Interviewer: The target is an SRPBCC domain-containing protein from Paracoccaceae, with this sequence: MIGHGVPGLDIRQEHEYPVAAAGVFAALTLGLDAWWPVDERVIGPEGHLSLTAQLGAPLVEEAPGGQAAIWAVVDLVEPDRRLYLSGWFGVNGVVAGRVHFDLTDLETGSRLKLSHQAIGPVSEDVHSRRRAQWRRILDRSLREHLSGLSV

The starting minibinder has this sequence: HKLTPEEKERRLERMIRLSERLEERSQRRIDQFSRNLEEYIERLREENAGSGKEEEIERMRQNLRSELEALRKKYFRAFDVKFEIFLERLAQ

This is the structural model for those sequences.
Amino acid sequence: MIGHGVPGLDIRQEHEYPVAAAGVFAALTLGLDAWWPVDERVIGPEGHLSLTAQLGAPLVEEAPGGQAAIWAVVDLVEPDRRLYLSGWFGVNGVVAGRVHFDLTDLETGSRLKLSHQAIGPVSEDVHSRRRAQWRRILDRSLREHLSGLSV
Amino acid sequence: HKLTPEEKERRLERMIRLSERLEERSQRRIDQFSRNLEEYIERLREENAGSGKEEEIERMRQNLRSELEALRKKYFRAFDVKFEIFLERLAQ
């Protein structure tokens, strides 16, 4: 949490998957490029994402021809449990933001908690769009990836 | 299979160019964060003019600038971290 609670982003979602927390964690890190929707990327169709789950490592999108963007930097890693990042995450208008992923094993899968909090000149329209984007990213794209729909 | 010396050199050159581009873009992103912060604070001051909240808003500004400085340090160091990871993997 940025600590002020003023207007900006304050998005919290929960999603459950039929895959153990370790599998979801791998998808959020090593697997990120395979499933993050192209139309939700900063550079776009030629952008490739990379993230190593290490403290201080950047989440980078890179394209041929030298286009590159840094989305965030890893604040905290607890393997298979927590991945906390700081950065803008593609949201124009924020001052700074934090994205927290918390994972819990369930008897038949796992639960992912998302928190995206940021402060900045962000309209309610931008806030609503980002909330919907997170839902599409996590409840559609990640779910499809984890279920093996790409076979 | 193991890379040839030429393949390793080519990968290293690519990583160096990426690191340079990311450093440039990181500076631009940090500058944008700074502008966003000041714009946000100015809006709060206008919305609360004459309300007696000036000290509270300034404390908020200082807190946000501290968070931005922490983020700036993370961005400056992130390229070293990425390069170290790359070198570890290249050595394998």
């Amino acid at each position: 949490m940025i600590g002020h609670g003023v207007p900006g982003l304050d998005i919290r979602q929960e999603h459950e998957y039929p895959v153990a927390a370790a599998g979801v964690f791998a998808a959020l890190t090593l697997g990120l490029d395979a499933w993050w929707p192209v139309d939700e990327r900063v550079i776009g169709p030629e952008g490739h994402l990379s993230l190593t789950a290490q403290l201080g490592a950047p989440l980078v999108e890179e394209a041929p021809g030298g286009q590159a963007a840094i989305w965030a930097v890893v604040d905290l890693v607890e393997p298979d449990r927590r991945l906390y990042l700081s950065g803008w995450f593609g949201v124009n208008g924020v001052v700074a933001g934090r994205v927290h992923f918390d994972l819990t094993d369930l008897e038949t899968g796992s639960r992912l908690k998302l928190s995206h909090q940021a402060i900045g000149p962000v309209s309610e329209d931008v806030h609503s769009r980002r909330r919907a984007q997170w839902r599409r990213i996590l409840d559609r794209s990640l779910r499809e990836h984890l279920s093996g729909l790409s076979v | 299979h193991k890379l040839t010396p030429e393949e390793k050199e080519r990968r290293l050159e690519r990583m160096i160019r990426l690191s340079e581009r990311l450093e440039e873009r990181s500076q631009r992103r940090i500058d944008q964060f700074s502008r966003n912060l000041e714009e946000y604070i100015e809006r709060l001051r206008e919305e609360n003019a004459g309300s007696g909240k000036e000290e509270e808003i300034e404390r908020m500004r200082q807190n946000l600038r501290s968070e931005l400085e922490a983020l700036r340090k993370k961005y400056f160091r992130a390229f070293d971290v990425k390069f170290e990871i790359f070198l570890e993997r290249l050595a394998q």

Designer: All structures and binding effects here are model predictions, so experiments might show something different.

Interviewer: Is binding to the target lower or higher after the binder mutation Y40S?

Designer: Far lower, by prediction. Tyr40, on the binder's first helix, rests against the target's loop residues Val6 and Pro121. With serine there, the model cannot place the binder reliably. Serine keeps a hydroxyl but has no ring, so I infer that these nonpolar residues need a broad surface to lie against. Tyr40 stays.

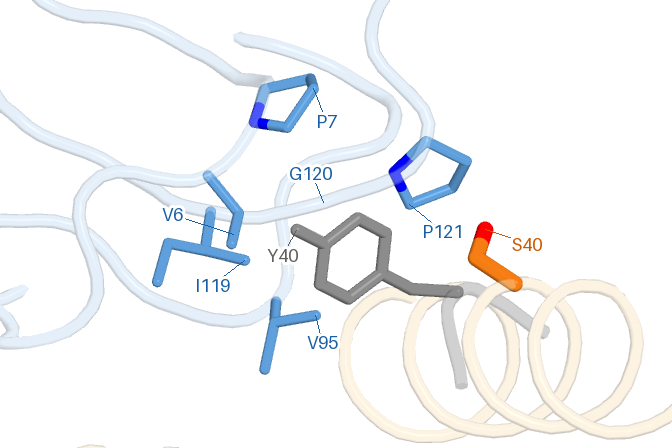
Y40S is overlaid on the earlier design's pose, with the old side chain gray, the new one orange, and target residues including Val6, Pro7 and Pro121 blue. Each close-up shows one of several predicted models, with close polar atoms joined by dashes; the discussion ignores those that don't recur across predictions.

Interviewer: Would L71T tighten or loosen the grip on the target?

Designer: Neither, the model suggests. Leu71, on the binder's second helix, sits against the target's Ser86. The shorter, more polar threonine only grazes the target's Gly87, Val95 and Ala96, so the leucine's contact seems to contribute little in this design. The mutation is not kept.

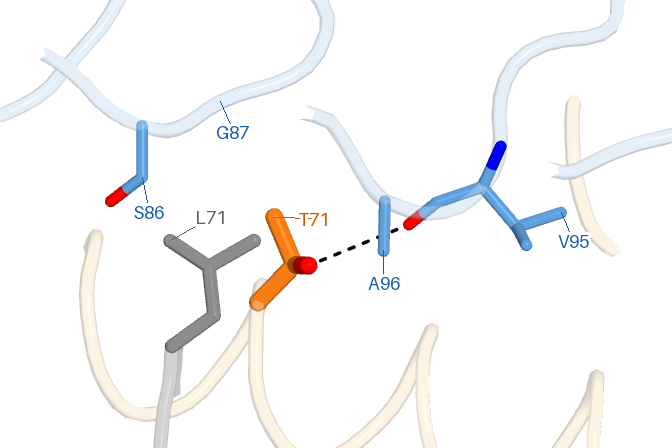
L71T is shown with the target's Ser86, Gly87, Val95 and Ala96.

Interviewer: Is binding preserved, improved, or reduced following N36V?

Designer: Predicted binding is reduced. Asn36, on the first helix, touches the target's Gly93 and hydrogen-bonds to the backbone of its Val94. Valine's side chain cannot make that bond and meets the target's Pro121 instead, while the binder's Leu71 loses contact with the target's Ser86. The new nonpolar contact apparently does not repay those losses, so Asn36 remains.

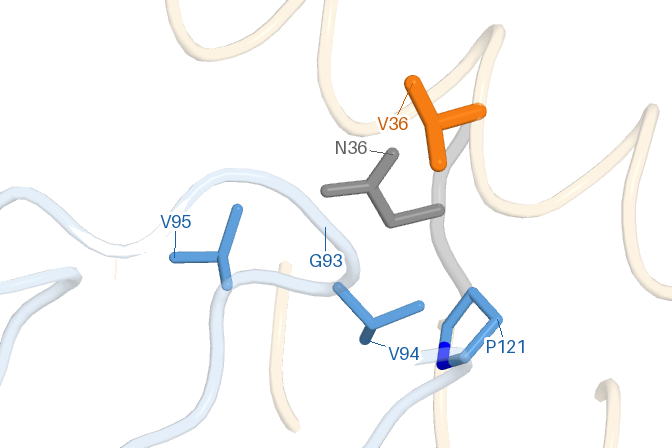
N36V is shown with the target's Gly93, Val94, Val95 and Pro121.

Interviewer: Is this binder improved by I30F?

Designer: It appears so in the predictions. Neither isoleucine nor phenylalanine at this first-helix position touches the target consistently, so the contacts don't explain the gain. This mutant becomes the best design so far.

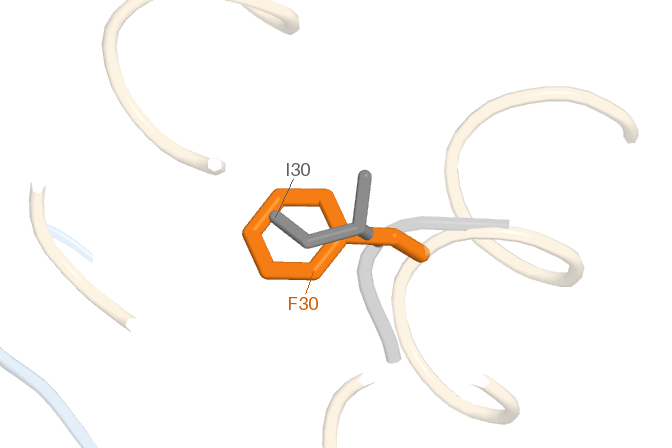
I30F is shown with no target residue near enough to draw.

Interviewer: If K82D were the only difference from the best design so far, would binding remain the same?

Designer: No, it is predicted to fall sharply. Lys82, on the second helix, lies across the target's strand residues Pro58 and Val60, and the aspartate mutant has no dependable bound arrangement. Lysine's long hydrocarbon stem can cover nonpolar groups while holding its charge clear. Aspartate probably loses that coverage and brings a negative charge close to the patch. Lys82 stays.

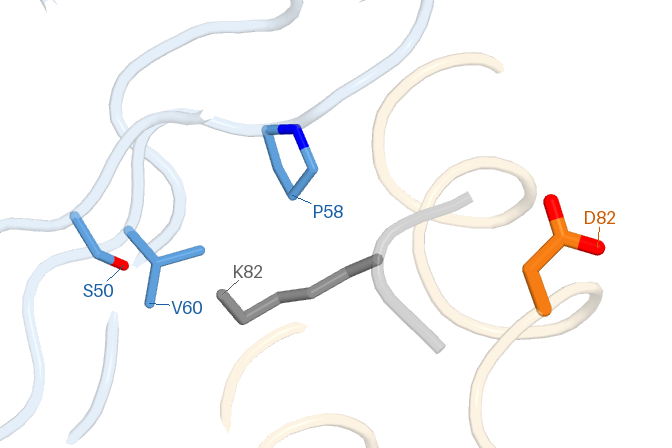
K82D is overlaid on the earlier design's pose beside the target's Ser50, Pro58 and Val60.

Interviewer: Is binding lower or higher after F33V?

Designer: Higher, as computed. On the first helix, valine touches the target's Trp88 and Val95, just as phenylalanine does. The differences lie elsewhere: the binder's Phe30, Tyr40 and Leu64 gain contacts with the target's Trp88, Pro7 and Val95, respectively. Meanwhile, the binder's Arg25 and Asn36 lose their hydrogen bonds to the target's backbone, and Asn36 leaves the target's Gly93. The smaller side chain may let nonpolar neighbors settle closer, outweighing those losses. F33V is carried forward with I30F.

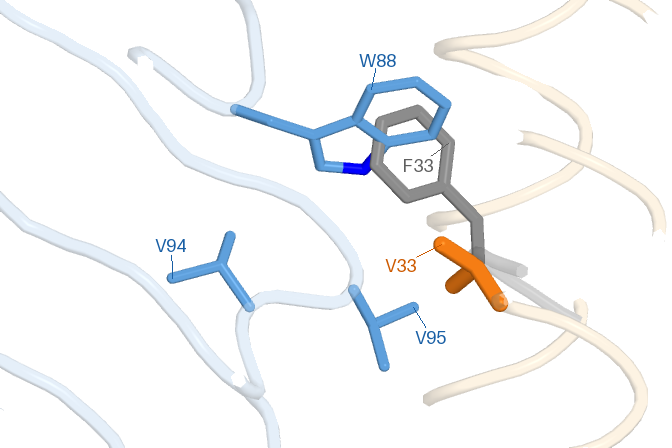
F33V is shown with the target's Trp88, Val94 and Val95.

Interviewer: Would N63F tighten or loosen the grip?

Designer: Likely neither, going by the prediction. Asn63, on the second helix, only brushes the target's Val6 and Ile119, whereas phenylalanine rests fully against both. The ring suits those nonpolar partners, but the added contact brings no evident benefit, and Asn63 is retained.

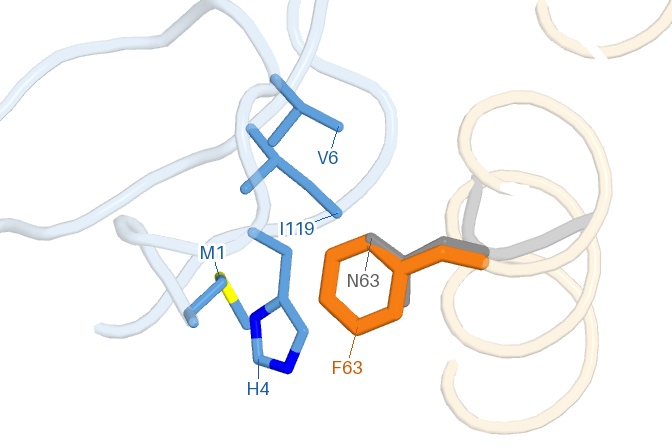
N63F is shown with the target's Met1, His4, Val6 and Ile119.

Interviewer: Does Y75W preserve, improve, or reduce binding?

Designer: Modelled binding is preserved. Tyr75, on the second helix, nestles among the target's Ile70, Ala72, Val73, Gly87 and Trp88, and hydrogen-bonds to the target's backbone at Trp71 and Trp88. Tryptophan touches all these residues but makes neither bond, and the binder's Lys74 loses contact with the target's Val73. The larger ring may compensate for the missing bonds. Tyr75 stays.

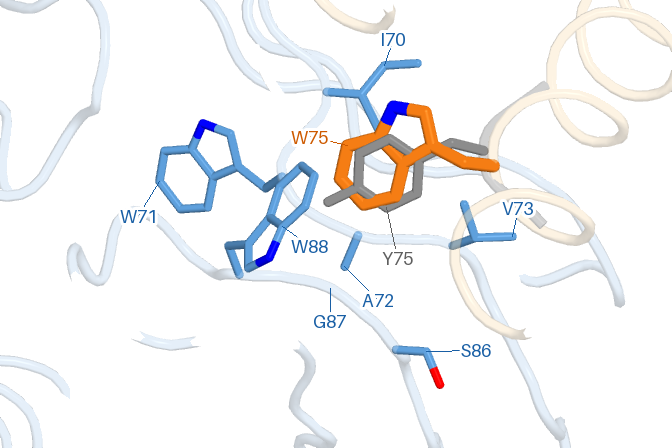
Y75W is shown with target residues including Ile70, Trp71, Val73 and Trp88.

Interviewer: Is the binder improved by R25H?

Designer: It appears not; predicted binding hardly changes. Arg25, on the first helix, leans on the target's Ala69, and histidine does the same. That modest contact seems to need neither arginine's length nor its full positive charge. The mutation is not adopted.

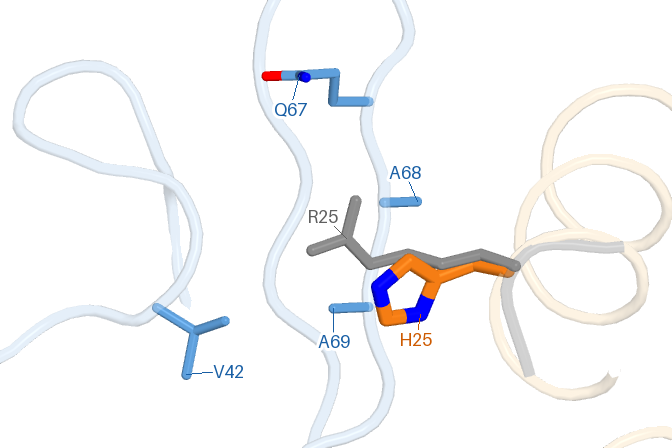
R25H is shown with the target's Val42, Gln67, Ala68 and Ala69.

Interviewer: If F79I were the only change to the best design so far, would binding remain the same?

Designer: No, it is expected to increase. Both side chains reach the target's Ile70 from the second helix. With isoleucine, the binder's Leu22 also reaches that residue, although the binder's Lys74 parts from the target's Val73. Removing the bulky ring plausibly lets both helices close around the same nonpolar side chain. F79I joins I30F and F33V.

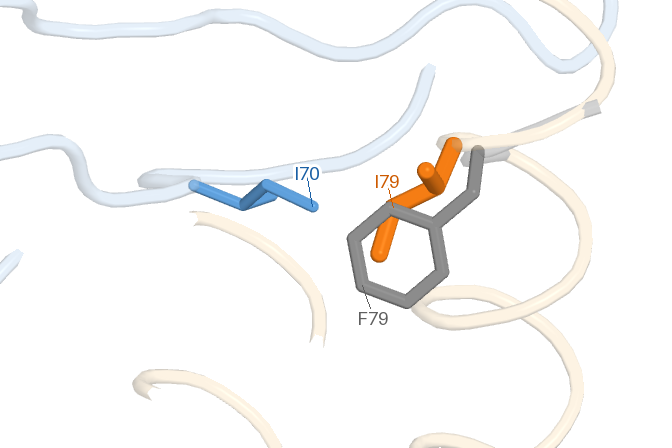
F79I is shown with the target's Ile70.

Interviewer: Is binding lower or higher after A78W?

Designer: Much lower, the model predicts. Ala78, on the second helix, fits against the target's Pro58 and Val73, and with tryptophan no convincing complex emerges. Where a lone methyl group already reaches the target, a double ring probably has no room and forces the surfaces apart. Ala78 stays.

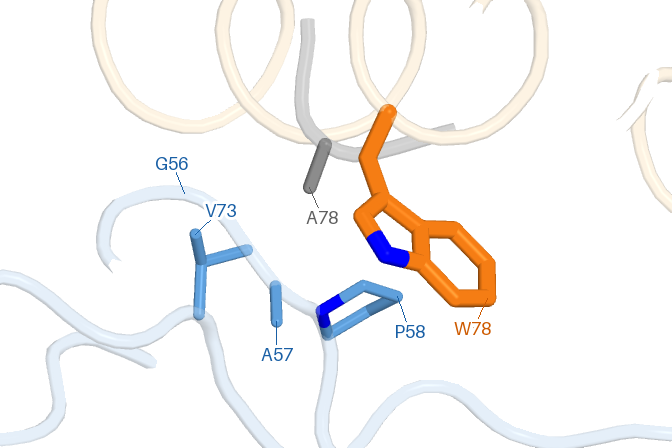
A78W is overlaid on the earlier design's pose beside the target's Gly56, Ala57, Pro58 and Val73.

Interviewer: With F79I now in place, would R25H tighten or loosen the grip?

Designer: Neither, by prediction. Histidine keeps arginine's contact with the target's Ala69 and adds the neighboring Ala68, but the binder's Leu22 slips off the target's Ile70. These small shifts may offset each other, and Arg25 again remains.

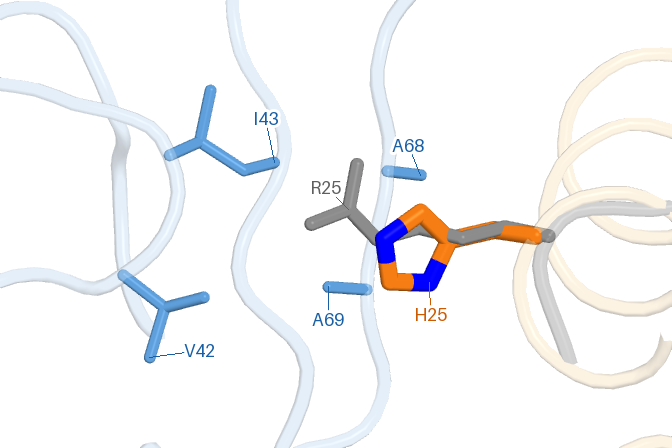
R25H is shown with the target's Val42, Ile43, Ala68 and Ala69.

Interviewer: Is binding preserved, improved, or reduced following R21K?

Designer: Preserved, as modelled. Arg21, on the first helix, touches the target's Gly66 and hydrogen-bonds to its backbone. Lysine keeps the contact and the positive charge without the bond, which suggests that this bond adds little. The design keeps Arg21.

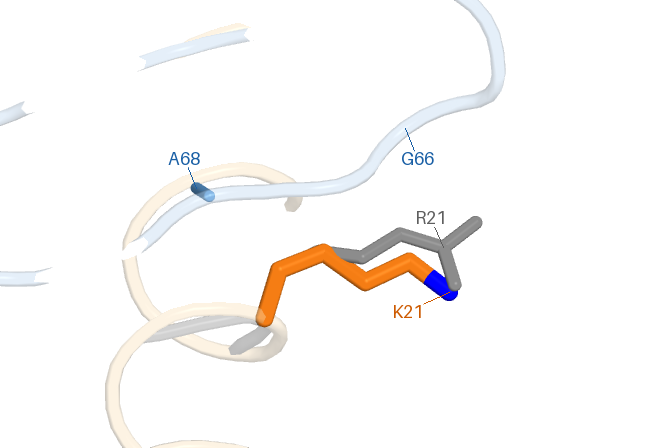
R21K is shown with the target's Gly66 and Ala68.

Interviewer: Is the binder improved by L64S?

Designer: Apparently not; computed binding is about the same. Leu64, on the second helix, meets the target's Val6, Val95 and Ile119, which the small, polar serine only skims. Giving up nonpolar packing usually has a cost, and the contacts don't explain its absence here. Leu64 is retained.

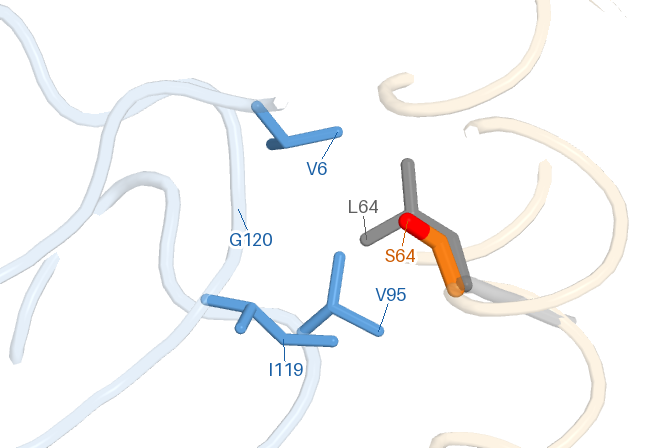
L64S is shown with the target's Val6, Val95, Ile119 and Gly120.

Interviewer: If L22A were the only difference from the best design so far, would binding remain the same?

Designer: No, it is predicted to decrease. Leu22, on the first helix, spans the target's Val60, Ala68, Ala69 and Ile70, and alanine reaches only the last of these. The binder's Arg21 also loses its hydrogen bond to the target's Gly66. In exchange, the binder's Leu18 touches that glycine, and its Lys82 forms a salt bridge with the target's Glu62. These gains seem too small to replace leucine's coverage of the nonpolar strands, so Leu22 stays.

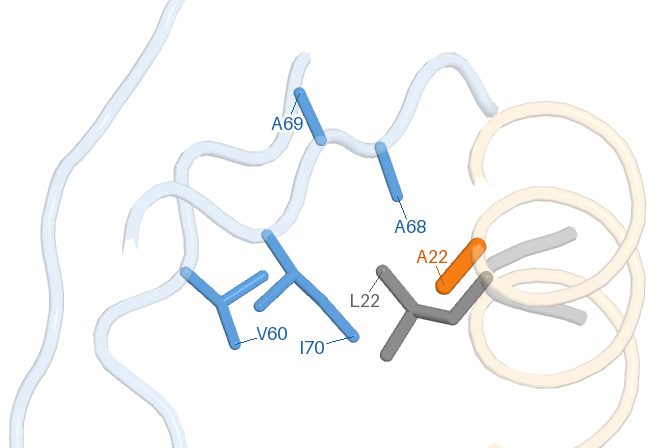
L22A is shown with the target's Val60, Ala68, Ala69 and Ile70.

Interviewer: Is binding lower or higher after R25W?

Designer: Neither; the prediction is essentially the same. Where the binder's Arg25 touches only the target's Ala69, tryptophan also covers its Ala68, Ile70 and Trp88. Since arginine, histidine and tryptophan fare alike, this position seems to have little influence on predicted binding. Arg25 is kept.

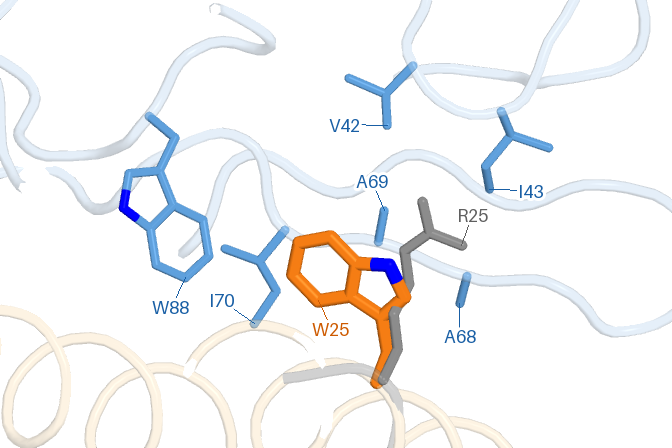
R25W is shown with target residues including Ala68, Ala69, Ile70 and Trp88.

Interviewer: Which design comes out best overall?

Designer: The I30F/F33V/F79I mutant, which is predicted to bind far better than the start and has a confidently modelled interface. Its sequence is: HKLTPEEKERRLERMIRLSERLEERSQRRFDQVSRNLEEYIERLREENAGSGKEEEIERMRQNLRSELEALRKKYFRAIDVKFEIFLERLAQ

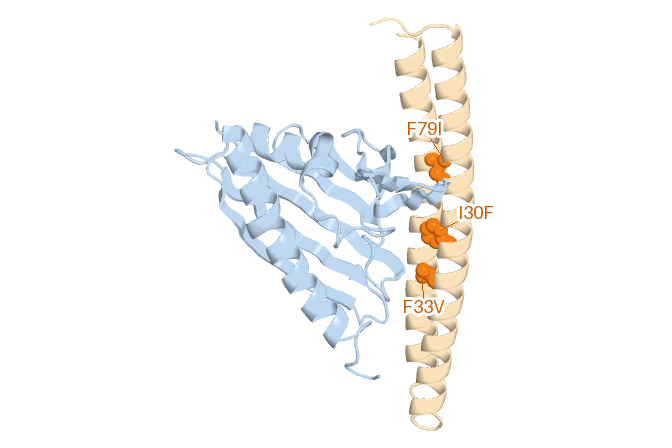
The whole complex shows the target in pale blue and the binder in pale orange, with the I30F/F33V/F79I side chains as orange spheres.

Interviewer: What does this target want from a binder?

Designer: The predictions favor two helices that cover its nonpolar strands and loops with well-sized side chains. The clearest preferences are at three binder positions: a broad ring like Tyr40 against the target's Pro7 and Pro121, a small residue like Ala78 against its Pro58 and Val73, and a long one like Lys82 across its Pro58 and Val60. The binder's Leu22 also seems to need its nonpolar reach.

Compact, branched side chains are favored over phenylalanine at binder positions 33 and 79, with valine beside the target's Trp88 and Val95 and isoleucine beside its Ile70. Phenylalanine is favored at binder position 30, where it touches the target's Trp88 once F33V is present. Binder position 75 accepts either tyrosine or tryptophan.

The predictions argue most strongly against serine at binder position 40, tryptophan at 78 and aspartate at 82. They also disfavor alanine at 22 and, at least in the starting design, valine at 36. The substitutions at 21, 25, 63, 64 and 71 make little difference, even when they add contacts, so extra contact alone is a poor guide to predicted binding.